How can a small protein grip a surface where greasy side chains sit among acidic ones? Covering nonpolar groups is generally favorable, but covering a carboxylate costs it water, which a polar partner has to replace. That is the problem at this site on a response regulator from Pedobacter, shown here as what may be a single domain.

The target sequence is: MFLYYIPRTFRKSLPSALTMKHKILIVDDDDIALFLHSTLLIDCGAIYEPETFNSASAAISYLEEPVSRDNQYLIFLDINMPEMNGWGFLEKLKGHPLQNNIQVVMVTSSTESSEKKKALDIRLVKDFLIKPLKEQDLYDLQAVQNIDSFFNKGDNLA

The starting design is a helical minibinder of 67 residues: MLSEEEIRRRRRRGRRRLRRRIRPLAGILRPLAREAKKRGDEEARKKYENQIQQLKEYLKILDALDQ

Backbone model:
Amino acid sequence: MFLYYIPRTFRKSLPSALTMKHKILIVDDDDIALFLHSTLLIDCGAIYEPETFNSASAAISYLEEPVSRDNQYLIFLDINMPEMNGWGFLEKLKGHPLQNNIQVVMVTSSTESSEKKKALDIRLVKDFLIKPLKEQDLYDLQAVQNIDSFFNKGDNLA
Amino acid sequence: MLSEEEIRRRRRRGRRRLRRRIRPLAGILRPLAREAKKRGDEEARKKYENQIQQLKEYLKILDALDQ
């Protein structure tokens, strides 16, 4: 078997030191859920403090700001919200200019397996979790490629 | 590379910090539930009581992980 040798002249330049932020968003109409999930995410090593939104429309408005174009987003999304629920929020994201920068984790009180299957069939949705969000859920998520970049590697402990 | 024991110790410290932030919140919510009951606002009362129950259940989960 012959080993392939790749000349050094084909290496790409390293990216600049800071070209994008990996930001976490939490969307839930329950202020206690926003508090618990934000606190847990910080304690588990979120690089940036999560942005919290008590409505789907507020989160959409945030994502439409031009400064957001280069960022990557991990969104923890509740299903049962008044006016625009989590499914409606996902429909808005499917056509959104940032859709390729967005990953969604559903976090809900529902234990219905049909809702889990429906959620996981959606390309943006990476996982479906039952409230309350727990530290083991976050450790399991950190093993997922492209999600681990939202968290400090190696050590999240004070 | 951290050992399993070091990882468990660090996770226990994180859970301790989380409990310290959660416990006082029930004390804040309980007066809010009482005032909502006094003024007859049943929607607000049920919301605050459900939130208190959420916090209690979460503390039980954290305590179980420390066993």

All structures and outcomes here are computed predictions, and none has been tested by experiment. Each candidate is made from the current lead, the best design so far, and compared with it.

What happens with L65E, on the binder's second helix? Predicted affinity holds about level, so the starting design stays. Leucine rests against target E135, and glutamate puts a like charge there. Other contacts shift, perhaps compensating: binder R11 gains a hydrogen bond to target Q136, although binder R10 loses its salt bridge to target D155.

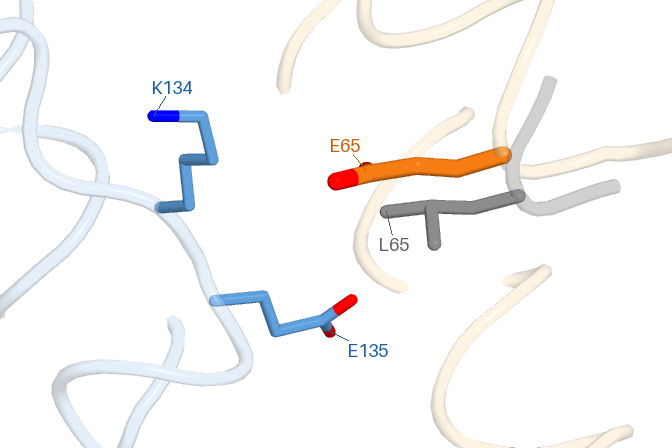
L65E beside target K134 and E135, with the old side chain gray, the new one orange and target residues blue. Only one of the repeated predictions is pictured each time, with dashes for its possible hydrogen bonds; the text goes by what most predictions agree on, which may be fewer bonds.

How does Q54R, on the same helix, fare? Predicted affinity falls sharply. Glutamine hydrogen-bonds to target D30, whereas the arginine candidate cannot be placed reliably on the target. Opposite charge is apparently not enough, possibly because arginine is too long for this spot.

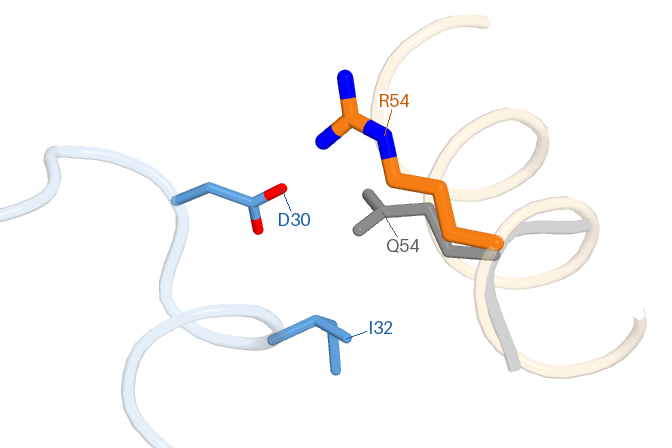
Q54R laid onto the lead's pose, near target D30 and I32.

Does G27A, in the first helix, make a difference? It is expected to help, and this candidate becomes the current lead. Neither residue keeps contact with the target, so contacts do not explain the gain. Alanine favors helices more than glycine does and may steady the fold.

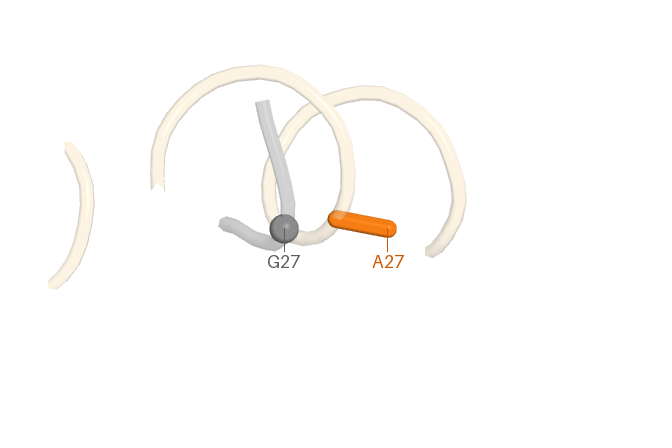
G27A, with no target residue near enough to draw.

What comes of pairing A27E with I61V in the second helix? The pair is expected to hurt badly. Binder position 27 still has no lasting target contact. Binder I61 grazes target P132 and K134, while valine reaches only K134, and binder Q54 leaves target I32. Either substitution could be responsible.

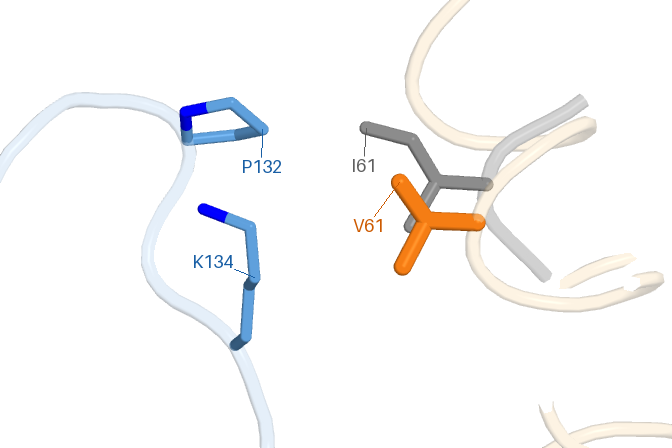
I61V beside target P132 and K134.

What if the first helix takes L18R? Predicted affinity rises greatly, and the substitution is carried forward. Leucine lies against target T39 and L40. Arginine keeps both contacts and adds salt bridges to target D43 and E135. Its hydrocarbon stem seems to do leucine's job while its charged tip satisfies the neighboring acids.

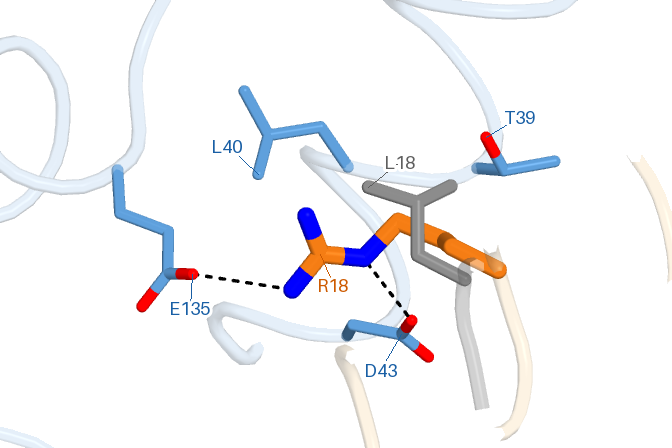
L18R among target T39, L40, D43 and E135.

How do R21L and Q51Y, one on each helix, work together? Predicted affinity falls. Leucine keeps arginine's contact with target F35 and adds T39. Tyrosine stays against target I32 but lacks glutamine's hydrogen bond to target D30. That bond or the lost positive charge may matter, but the effects cannot be separated.

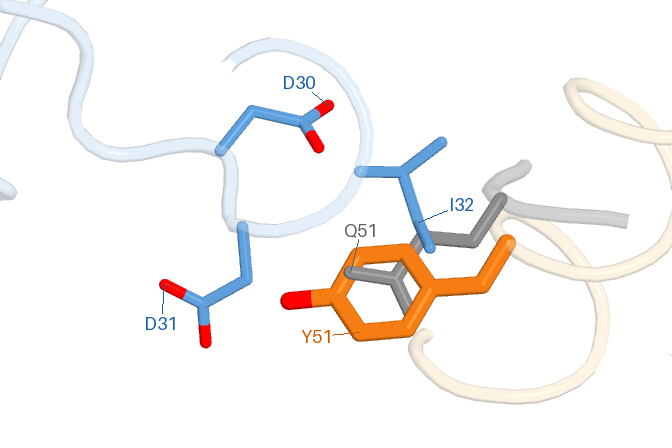
Q51Y near target D30, D31 and I32.

What about neighboring asparagines in the first helix, G14N and R15N? They are expected to hurt greatly. In the current lead, G14 lies just within reach of target D43, and R15 forms a salt bridge with target E135. The candidate has no dependable bound arrangement; crowding and lost charge pairing are both plausible causes.

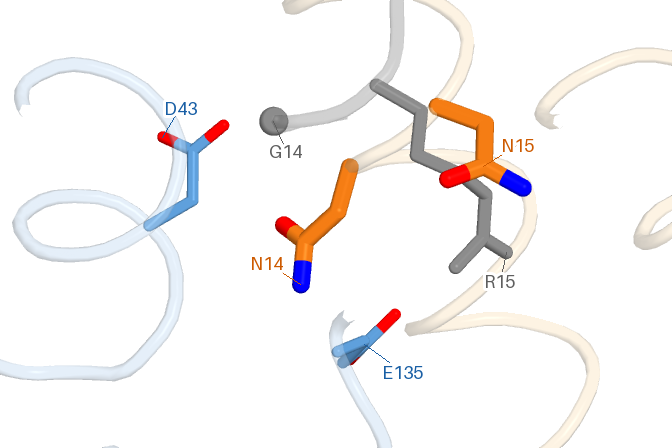
G14N and R15N with target D43 and E135.

Where do I22M in the first helix and Q51L in the second take the design? Predicted affinity drops steeply. Binder I22 ordinarily meets target L36, and binder Q51 hydrogen-bonds to target D30. With the candidate's placement uncertain, one can only suspect a poorer nonpolar fit or leucine's inability to make that bond.

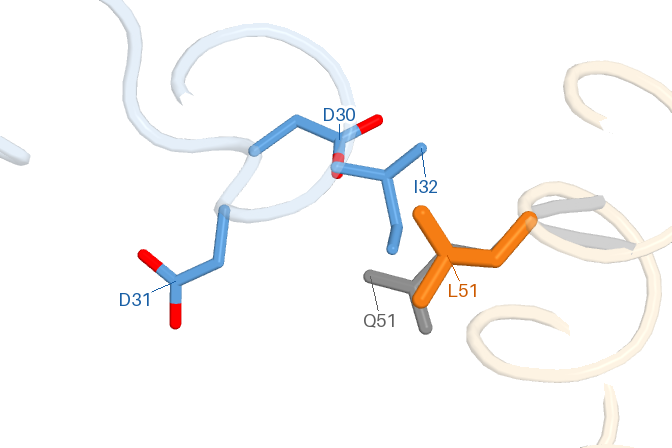
Q51L overlaid on the lead's pose, by target D30, D31 and I32.

What does L62K do in the second helix? It is expected to hurt severely. Leucine has no persistent target contact, yet the lysine candidate finds no convincing position on the target. Contacts offer no explanation, though leucine may support the binder's own fold.

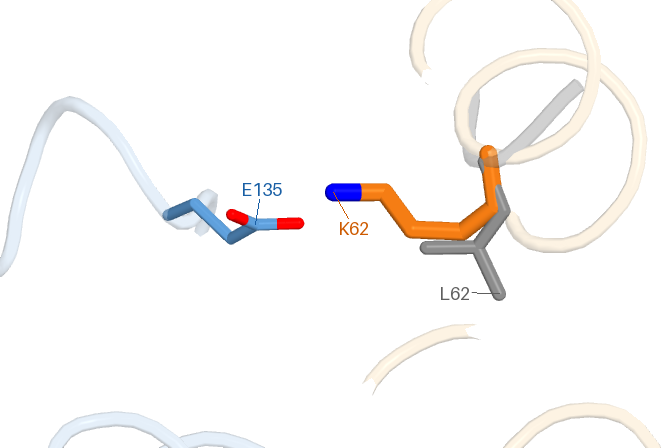
L62K superimposed on the lead's pose, with target E135.

How does a valine in each helix, R11V with Q51V, turn out? Predicted affinity falls a long way. Binder R11 hydrogen-bonds to target Y139 and leans on Y139 and L157, while binder Q51 bonds to target D30. Valine's side chain can make neither hydrogen bond, which may be why the modelled complex becomes unreliable.

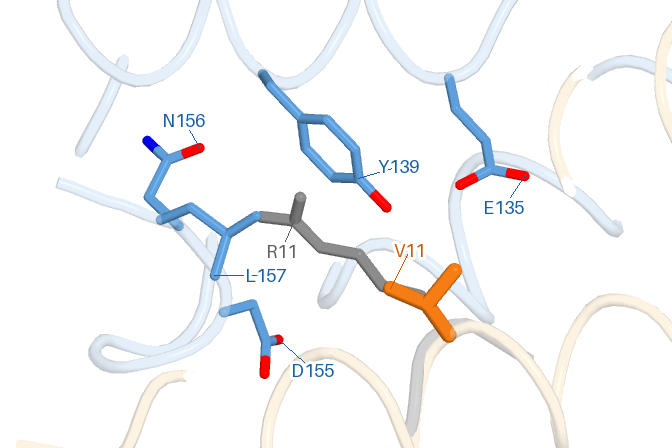
R11V set onto the lead's pose, near target E135, Y139 and L157.

What follows from R39K in the first helix together with I61A? The combination is expected to hurt. Binder position 39 holds no steady contact with either side chain. Alanine gives up isoleucine's contact with target P132, and binder Y58 loses that proline too. Uncovering it is a plausible cause, although I61A is not tested alone.

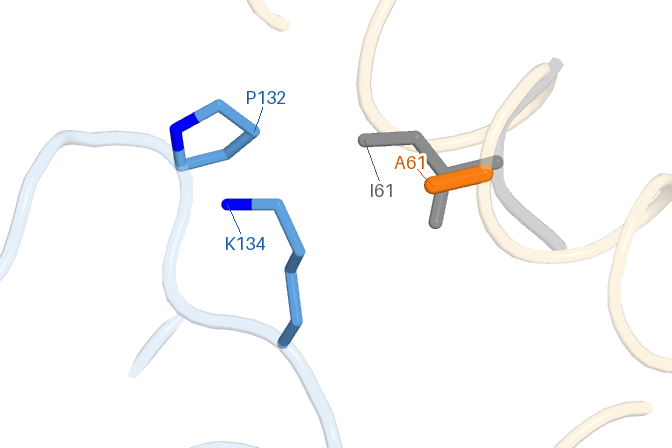
I61A with target P132 and K134.

What if L25R in the first helix accompanies another try of L65E? Predicted affinity rises, and both substitutions enter the current lead. Arginine lies against target F35 as leucine does, while glutamate again sits near the like charge of target E135. Binder I22 and L55 gain contact with F35, and binder R21 with target T39, though binder Q51 loses its bond to target D30. Better coverage of F35 may explain the gain. The earlier neutral result for L65E points toward L25R, but comes from a different background.

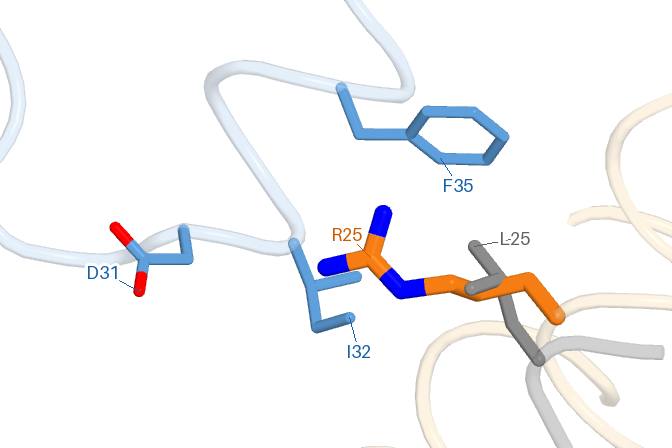
L25R near target D31, I32 and F35.

How does R18K, which keeps the positive charge, compare? It is expected to hurt a great deal. Lysine retains the contacts with target T39 and L40 and the salt bridge to D43, but loses the bridge to E135. Arginine's longer reach and broader tip appear necessary to span both acids.

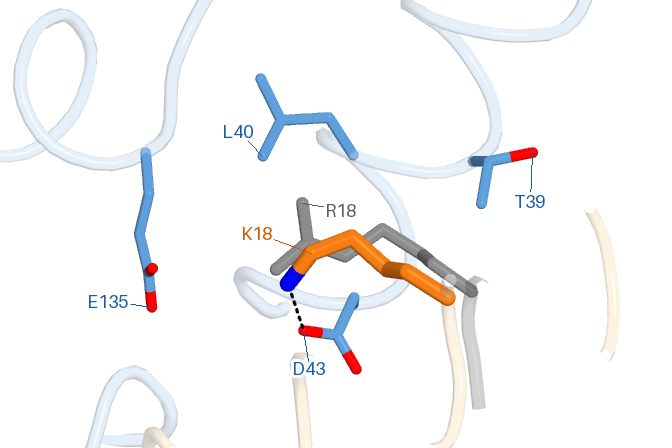
R18K amid target T39, L40, D43 and E135.

What is the effect of Y58L in the second helix? Predicted affinity falls heavily. Tyrosine covers target L36 and P132, whereas leucine reaches only L36. Binder Q54 and L55 also lose contact with target I32 and F35, respectively. The large ring probably links neighboring nonpolar patches in a way leucine cannot.

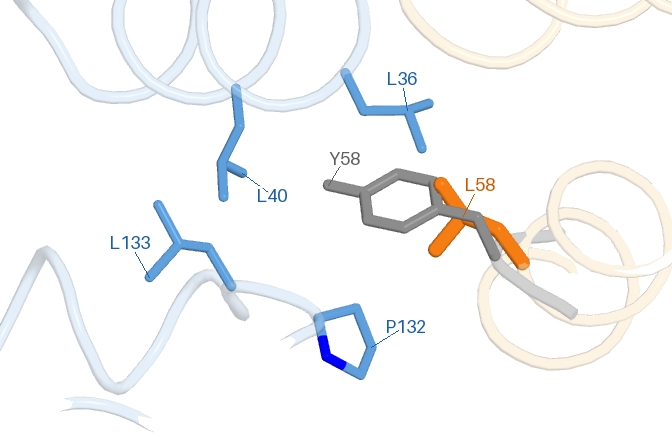
Y58L beside target L36, L40, P132 and L133.

And R15K combined with Q51E? A large fall in predicted affinity follows. Lysine only brushes target E135, where arginine forms a salt bridge. Glutamate stays on target I32 but brings negative charge close to target D31. Weaker attraction and new repulsion could both contribute.

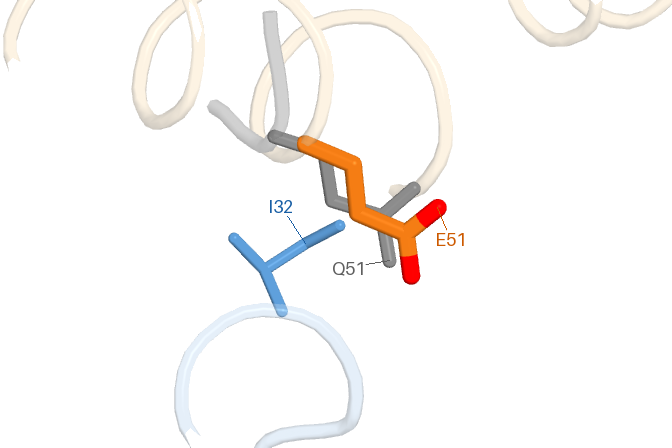
Q51E next to target I32.

How does the design respond to I22Q? The substitution is expected to hurt considerably. Isoleucine nestles against target F35 and L36, while glutamine merely skims F35, and binder L55 loses that ring as well. A polar amide seems poorly suited to this greasy patch.

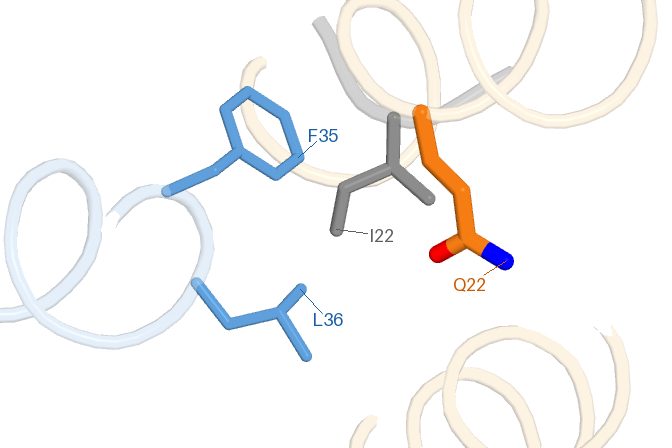
I22Q with target F35 and L36.

What does R11T bring? Predicted affinity falls far. Arginine both lies against target Y139 and hydrogen-bonds to it, whereas threonine makes only glancing contact with target Y139 and E135. Its hydroxyl can form hydrogen bonds, but the side chain is probably too short here.

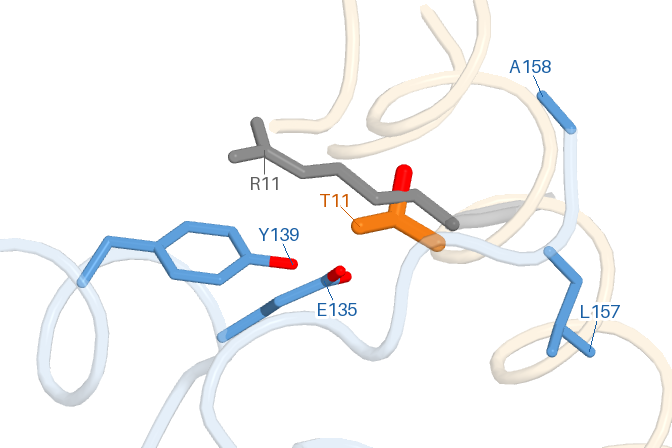
R11T near target E135, Y139, L157 and A158.

The best design overall carries L18R, L25R, G27A and L65E. Its interface is modelled with confidence, and its predicted affinity is far above that of the start.

Its sequence is: MLSEEEIRRRRRRGRRRRRRRIRPRAAILRPLAREAKKRGDEEARKKYENQIQQLKEYLKILDAEDQ

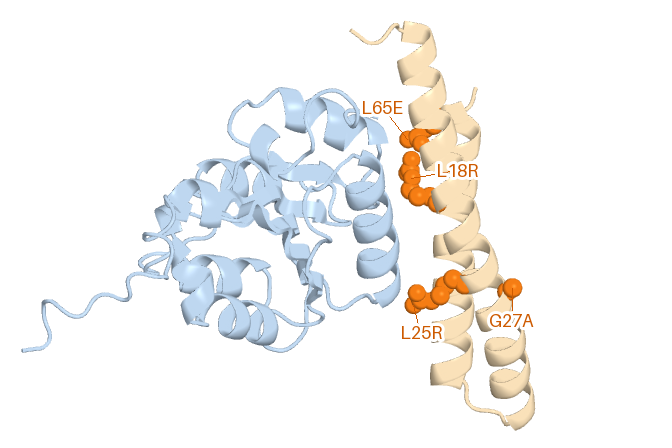
The final complex, with the target pale blue, the binder pale orange and side chains changed from the start as orange spheres.

What, then, does this target want? The predictions favor a nonpolar center bordered by long, positive side chains. On the binder's first helix, R18 spans target D43 and E135, supported by binder R17 and R15, while binder R11 reaches target Y139. Binder R21 and R25 lie against target T39 and F35, showing that arginine can also serve for packing.

At the center, the predictions favor nonpolar binder I22 and L55 over the target patch of I32, F35 and L36, aromatic Y58 across target L36 and P132, and probably the full bulk of I61 beside that proline. They also favor glutamine at binder position 54 for target D30 and, without any steady target contact, alanine at 27 and leucine at 62.

They argue against shortening the binder's arginines at 11 and 18, shrinking the ring at 58, or putting a polar group at 22 or a charge at 62. Nor is positive charge expected to help everywhere on this acidic site, as Q54R shows: it seems to pay where the side chain also fits the surface and reaches its partners.